Substitutions in a minibinder designed against bacterial MutT

The target was the bacterial DNA mismatch repair protein MutT.

Target sequence: MTTSTKRDRFKLSLSIFLFLIKGRKIVVLKRGNTGWLDGFYSVPAGALDGNETLSEAVCREAKEEVAVSVNPKDVKLVHTMHCLTEGSEWIGAFFVTKKWKGKPKLNEPEKHEEVKWNSIDSLPEDMIPYVKQALESYSNGIAYSEYGWKE

Starting binder sequence: MKKLERETKDGYIIAVVLYRDGNTPVAELSLREKDDEEDVVYYNEDIIFDVEEEIEELADEVVNAILEYAPDDEDLAEELADEVRKLAEEFLQ

Predicted structure:
């Protein structure tokens, strides 16, 4: 006799991403030693840990990865992406900020090899494709896109 | 466009740029280390100062940003804030 009955709902993971922008430049970081897309450039990002808002999560990841302090009220959700990558279905939530404290620097050297400013107009060739798609979508005022669902 | 730039005793450069984006007066505030022309330790752009209250908020942000990184430069912070108020008032006219 159990037992409470719960709805069995489809569940997705969610990752948050931060476009930390100064004029026409954006902070990028090169992945290393993670076992996933090592050698590719991304932006500050991570999984939602639970018991936090998305804006709190994105600010937490900015501090952890690039040592900058961002107030959750100063981030804006600019793009949502429904992703299917290597069999995993997930949601990407992309935020922008143009206000922060601290000099962006490598703060997780066990996971990243480099942190730098990069021109938005000349993104690295080896930038993660869905991050590049999200940045382009933001630049064109597009709020939603899908990645990895079509052949 | 108007630009104010000052150096603190310990080598921070504060820059305040006032300009119009269309009809909207806006400011950009940055602090950087003197020898680091590419990177900043504080940044805020698209600061609207279209009314007197917003001019005071801009001036307060200038003081607060300076004193966080250069707490011994209180006289500089007050002087720059006064210059920012004066130039921002000219934009409203």
């Amino acid at each position: 006799m159990t037992t409470s009955t719960k709805r069995d709902r489809f569940k997705l993971s969610l990752s948050i991403f931060l476009f930390l922008i100064k004029g026409r430049k954006i902070v990028v970081l090169k992945r290393g030693n993670t076992g996933w897309l090592d050698g590719f450039y991304s932006v500050p990002a991570g999984a939602l840990d639970g018991n936090e808002t998305l804006s709190e999560a994105v600010c937490r990841e900015a501090k952890e990865e690039v040592a900058v302090s961002v107030n959750p009220k100063d981030v804006k959700l600019v793009h949502t992406m429904h992703c299917l990558t290597e069999g995993s279905e997930w949601i990407g939530a992309f935020f922008v900020t143009k206000k922060w404290k601290g000099k962006p620097k490598l703060n997780e050297p066990e996971k990243h090899e480099e942190v730098k400013w990069n021109s938005i107009d000349s993104l690295p060739e080896d930038m993660i494709p869905y991050v590049k798609q999200a940045l382009e979508s933001y630049s064109n005022g597009i709020a939603y896109s899908e990645y990895g669902w079509k052949e | 466009m108007k630009k104010l730039e000052r150096e603190t005793k310990d080598g921070y450069i504060i820059a305040v740029v006032l300009y119009r984006d269309g009809n909207t007066p806006v400011a950009e505030l940055s602090l950087r280390e003197k020898d680091d022309e590419e990177d900043v330790v504080y940044y805020n752009e698209d600061i609207i100062f279209d009314v007197e209250e917003e001019i005071e908020e801009l001036a307060d942000e200038v003081v607060n940003a300076i004193l966080e990184y250069a707490p011994d430069d209180e006289d500089l912070a007050e002087e720059l804030a006064d210059e920012v108020r004066k130039l921002a008032e000219e934009f409203l006219q």

All structures and effects described here came from comparing computational predictions, and none was measured.

The first step combined V41L, N44A and I48E in the binder and left predicted binding essentially unchanged. Leu41, on the binder's fourth strand, kept the backbone hydrogen bond from Val41 to target Gly102 and added contact with target Lys103. Ala44 lay against target Lys99 as Asn44 had, and loop position 48 made no lasting contact in either form. The starting design remained the parent.

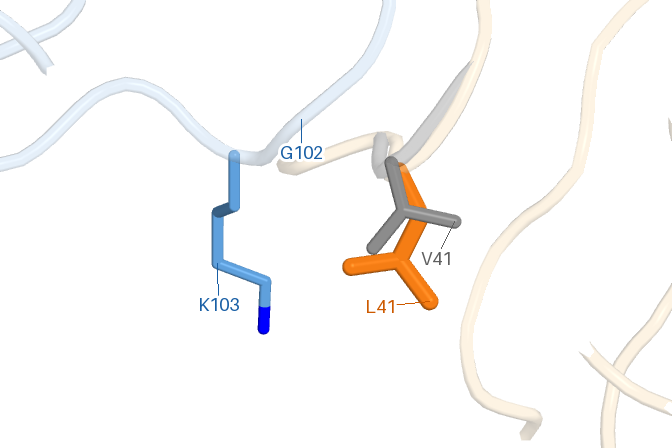
V41L beside target Gly102 and Lys103, with the old side chain in gray, the new one in orange and target residues in blue. Throughout, dashed lines are the polar contacts of just the one model drawn; the discussion ignores those that don't recur across predictions.

With D39V, V41N and Y43W, the modelled interface deteriorated sharply, and the variant could not be placed reliably on the target. In the parent, binder Asp39 hydrogen-bonded to target Trp117, while binder Tyr43 rested against target Lys22 and Trp100 and paired with the Trp100 backbone. Valine cannot form a side-chain hydrogen bond, asparagine favors strands less than valine, and tryptophan may have been too bulky. Any of these could have contributed, and all were discarded.

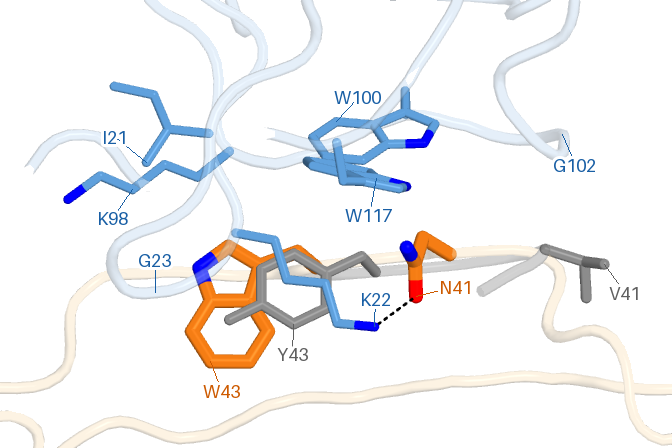
Y43W and V41N with target residues including Lys22, Trp100 and Gly102.

The combination of D39P, N44A and I48E was predicted to strengthen binding and became the parent. Binder Pro39 lay against target Lys22, whereas Asp39 had contacted Lys103 and Trp117, and binder Glu38 took over those partners. The binder's fourth strand slid by one residue: Val40 replaced Val41 opposite target Gly102, and Tyr42 replaced Tyr43 opposite target Trp100. Binder Ala44 left target Lys99 and formed a backbone hydrogen bond with Lys98, while Glu48 stayed clear of the target. Since N44A and I48E had appeared in the neutral first step, the proline's restricted backbone was a plausible cause of the shift, although it was not tested alone.

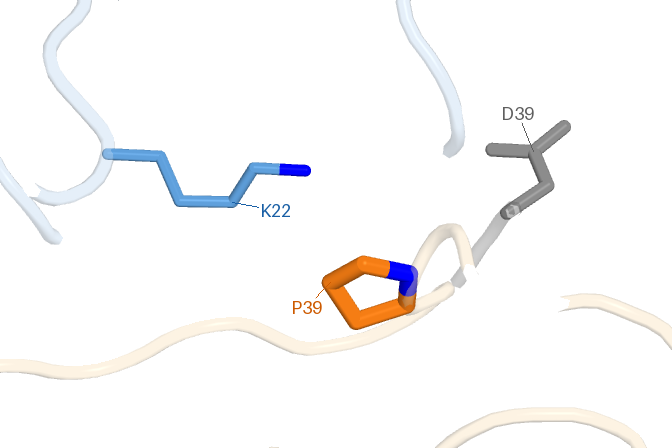
D39P and target Lys22, with the old binder superimposed on the new pose.

E38F, Y42D and A44E together were computed to be strongly unfavorable, yielding no dependable model of the complex, and were dropped. Binder Glu38 had hydrogen-bonded to target Trp117, which a phenylalanine side chain cannot do. Binder Tyr42 had nestled among target Lys22, Lys98 and Trp100, and Ala44 had sat against Lys98. Added negative charge might seem to suit these lysines, but aspartate probably could not replace a ring lying against their hydrocarbon stems.

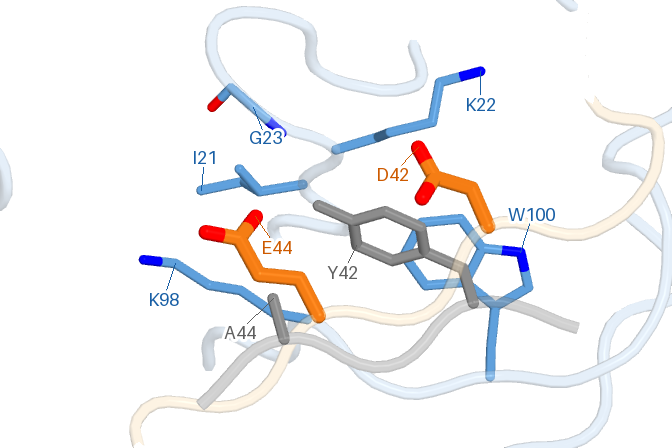
Y42D and A44E superimposed on the earlier pose, near target Lys22, Lys98 and Trp100.

E38L, P39A and A44S made no appreciable difference to predicted binding, so the parent was retained. Binder Leu38 exchanged target Lys103 for Lys25 and hydrogen-bonded to Trp117 through its backbone. Binder Ala39 moved from target Lys22 to Lys103, and Ser44 from target Lys98 to Lys99. Binder Val41 again paired with target Gly102, as in the starting design. This reversal was consistent with proline favoring the shifted alignment, but it also showed that either alignment could give a comparable result.

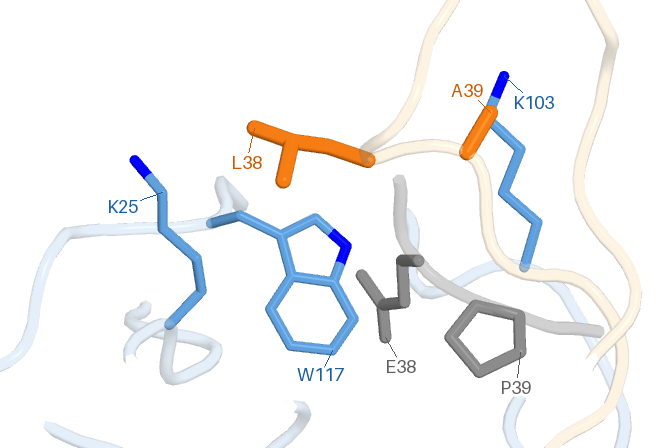
E38L and P39A near target Lys25, Lys103 and Trp117, with the old binder superimposed on the new pose.

The single substitution S30T was computed to be favorable and was carried forward. Neither serine nor threonine at this position, on the binder's third strand, made a persistent contact with the target, so contacts did not explain the gain. Threonine's branched side chain generally suits strands and may have steadied the binder's sheet.

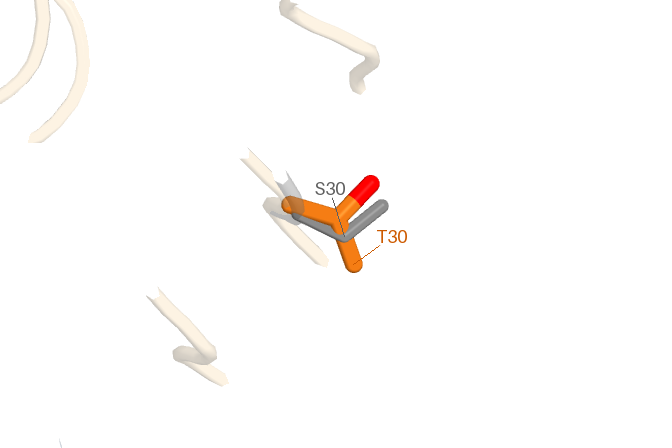
S30T, with no target residue close enough to be shown.

A variant carrying V41L, E56R and E61D was expected to be a stronger binder and became the parent. Binder Val41 had only grazed target Trp100 and Lys101, whereas the longer Leu41 settled against Lys101. On the binder's first helix, position 56 remained out of contact, and Asp61 brushed target Lys99 where Glu61 had no stable partner at this stage. Binder Glu33 also gained a salt bridge to target Lys103. Better nonpolar contact at position 41 was a reasonable explanation, but the substitutions were not separated.

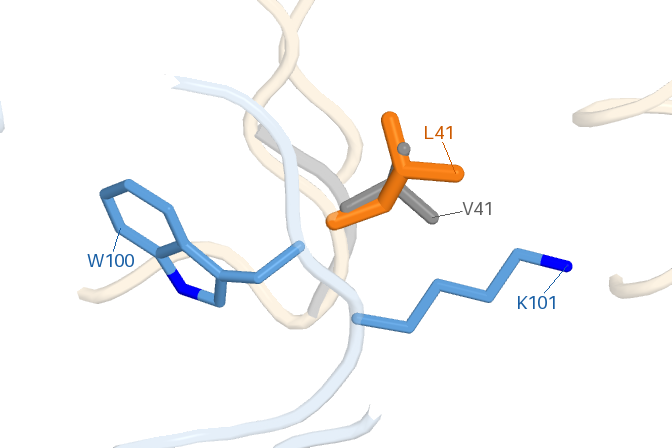
V41L beside target Trp100 and Lys101.

Y42L alone was predicted to weaken binding severely, leaving the binder without a well-defined position, and was not kept. Binder Tyr42 had contacted target Lys22, Lys98 and Trp100, paired with the Trp100 backbone and hydrogen-bonded to the backbone of Gly23. Leucine is hydrophobic but shorter, and has neither a flat ring nor a hydroxyl. The result suggested that this site needed more than general hydrophobicity.

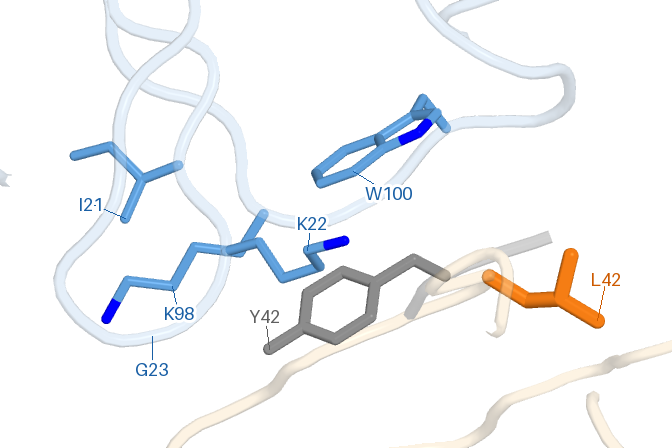
Y42L superimposed on the earlier pose, among target Lys22, Gly23, Lys98 and Trp100.

After D10N, V17I and P71E, the modelled interface improved, and all three were retained. Binder positions 10 and 71 lay in loops and position 17 on the second strand, and none engaged the target steadily before or after. Elsewhere, binder Asp46 gained a salt bridge to target Lys98, and binder Asp61 gained one to target Lys73 while approaching the like-charged Asp74. Binder Val40 lost contact with target Lys103. The benefit was presumably indirect, perhaps through a small adjustment of the fold.

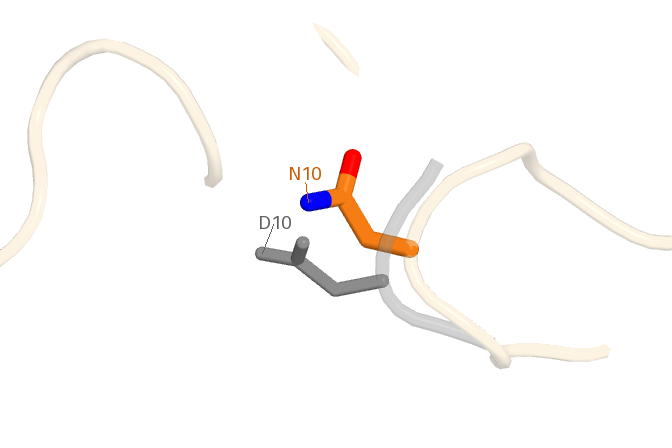
D10N, with no target residue near enough to be drawn.

With D61E, L67K and E71P, the design was predicted to bind much more weakly, and the parent was kept. Binder Asp61 had formed salt bridges with target Lys73 and Lys99, but Glu61 held neither despite its identical charge. Positions 67 and 71 stayed away from the target. Binder Ala65 lost contact with target Lys101, although Val40 and Ala44 regained contact with target Lys103 and Lys98, respectively. The shorter acid may have fitted better, or lysine in place of Leu67 and the restored proline may have disturbed the helix.

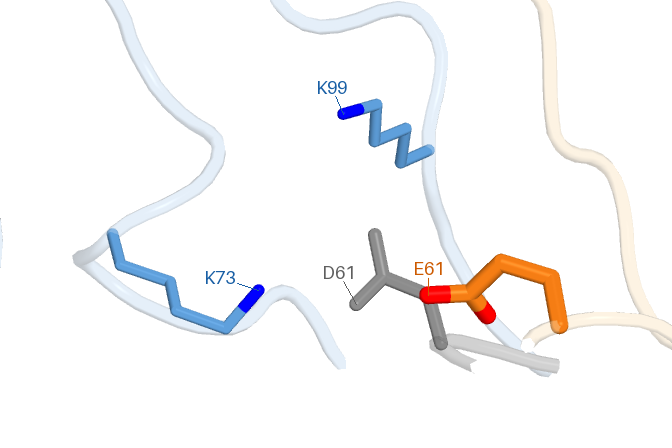
D61E with target Lys73 and Lys99.

P39W, Y42W and L58W were computed to be highly unfavorable, gave no trustworthy binding geometry and were set aside. Binder Pro39 had only skimmed target Lys22, Gly102 and Lys103, and binder Leu58 had only skimmed target Lys99. Filling these loose contacts with large rings brought no benefit. Trp42 preserved aromatic character but may have overfilled the tyrosine's site beside target Trp100.

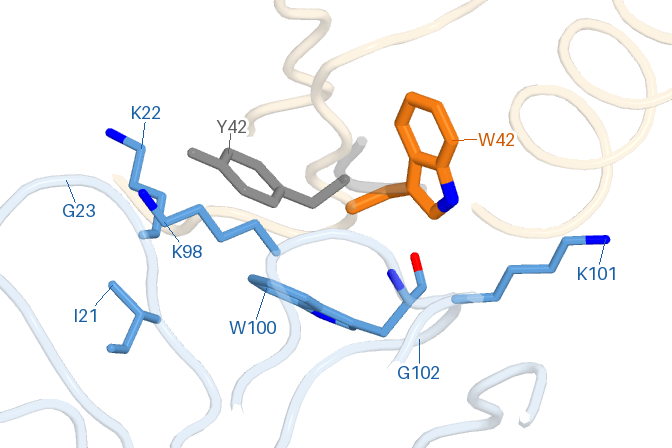
Y42W with target residues including Lys22, Lys98 and Trp100.

The variant with E28D, Y42M and Y43E was expected to be a far weaker binder and was not pursued. Its placement was too uncertain to assign new contacts. In the parent, binder Glu28 had lightly touched target Gly23, and binder Tyr43 had lain along target Lys99. The substitutions removed both neighboring rings from the binder's pairing strand, and flexible methionine probably reproduced the shape of Tyr42 poorly.

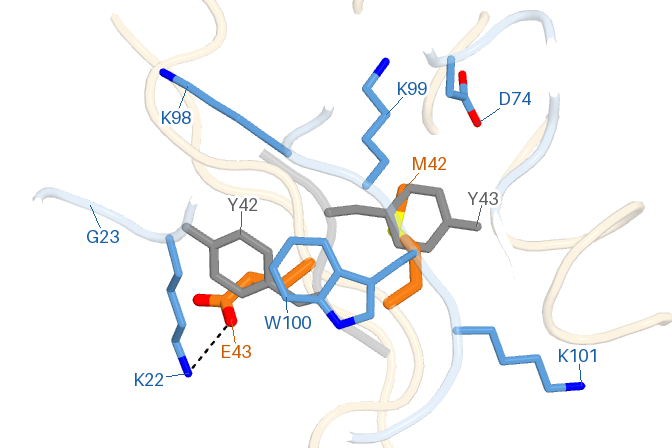
Y42M and Y43E with target residues including Lys22, Lys98, Lys99 and Trp100.

Predicted binding also weakened greatly with V40H, A44F and E45D, which produced no credible arrangement of the complex and were discarded. Binder Val40 and Ala44 had made backbone hydrogen bonds to target Gly102 and Lys98, respectively, and binder Glu45 had formed a salt bridge with target Lys99. Larger side chains could have obstructed the close approach of the strands, and the shorter Asp45 may have fallen short of the lysine.

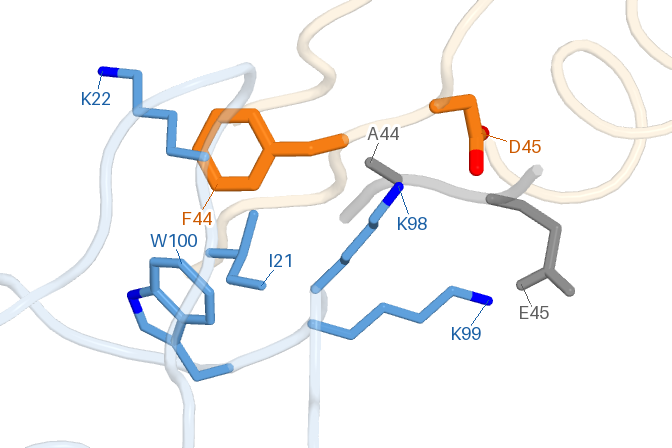
A44F and E45D with target residues including Lys98, Lys99 and Trp100.

For E38G, Y42F and E45N, the modelled interface deteriorated markedly, with no reliable bound position, and the parent stood. Glycine removed the binder side chain that had engaged target Lys22, Lys103 and Trp117, and Asn45 removed the charge facing target Lys99. Phe42 kept the ring but lacked the hydroxyl. Given the accompanying losses, this step did not establish that the hydroxyl was essential.

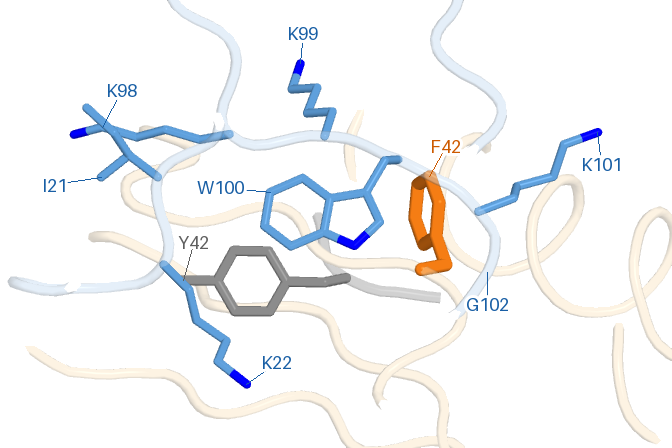
Y42F superimposed on the earlier pose, near target Lys22, Lys98 and Trp100.

P39D, Y43F and E45Q were predicted to weaken binding substantially and were not adopted. Binder Asp39 gained a salt bridge to target Lys22, which Pro39 had only grazed, and binder Phe43 contacted target Trp100 as well as Lys99. However, binder Gln45 kept only slight contact with target Lys99 in place of the Glu45 salt bridge. The bridges from binder Asp46 to target Lys98 and from binder Asp61 to target Lys73 also disappeared. These losses apparently outweighed the local gains.

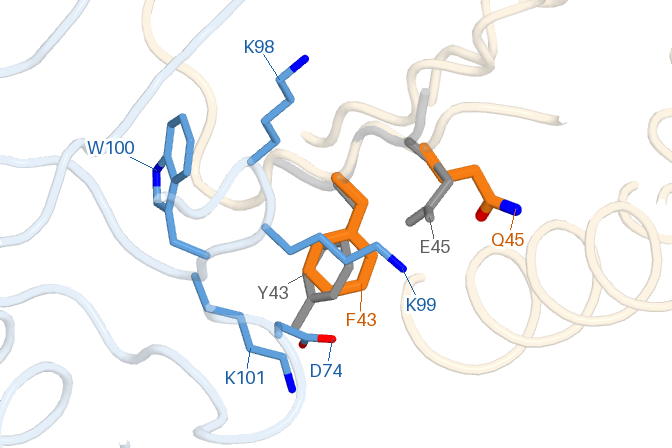
Y43F and E45Q with target residues including Lys98, Lys99 and Trp100.

The best design overall was the parent obtained in the ninth step, carrying D10N, V17I, S30T, D39P, V41L, N44A, I48E, E56R, E61D and P71E. It was predicted to bind much more tightly than the starting design, and its interface was modelled with confidence.

Final binder sequence: MKKLERETKNGYIIAVILYRDGNTPVAELTLREKDDEEPVLYYAEDIEFDVEEEIRELADDVVNAILEYAEDDEDLAEELADEVRKLAEEFLQ

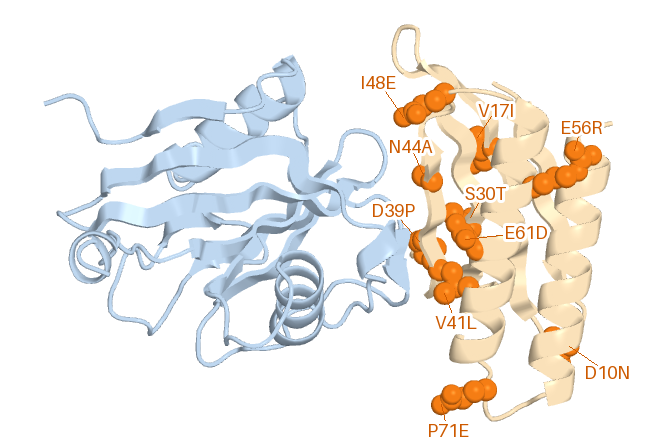
The final complex, with the target in pale blue, the binder in pale orange and side chains that differ from the start as orange spheres.

Overall, the predictions favored a binder strand paired with the target's backbone, with binder Val40, Tyr42 and Ala44 opposite target Gly102, Trp100 and Lys98. Tyrosine at position 42, set against target Lys22, Lys98 and Trp100, was the clearest side-chain preference. Every variant that replaced it fared far worse, although only leucine was tested alone. The favored design had compact residues at binder positions 40 and 44 and proline at 39, with Leu41 and Ala65 against target Lys101 and Tyr43 against target Lys99.

Around this strand, the predictions favored acidic binder residues facing the target's lysines: Glu33 and Asp36 toward Lys103, Glu38 toward Lys22, Glu45 toward Lys99, Asp46 toward Lys98, Asp61 toward Lys73 and Lys99, and Glu68 toward Lys101. Strand-friendly threonine at binder position 30 was also preferred, despite lying outside the interface. Besides replacing Tyr42, the changes to avoid, judged from combined substitutions only, were adding bulky rings along the pairing strand, trading its tyrosines for acids, and shortening or neutralizing Glu45.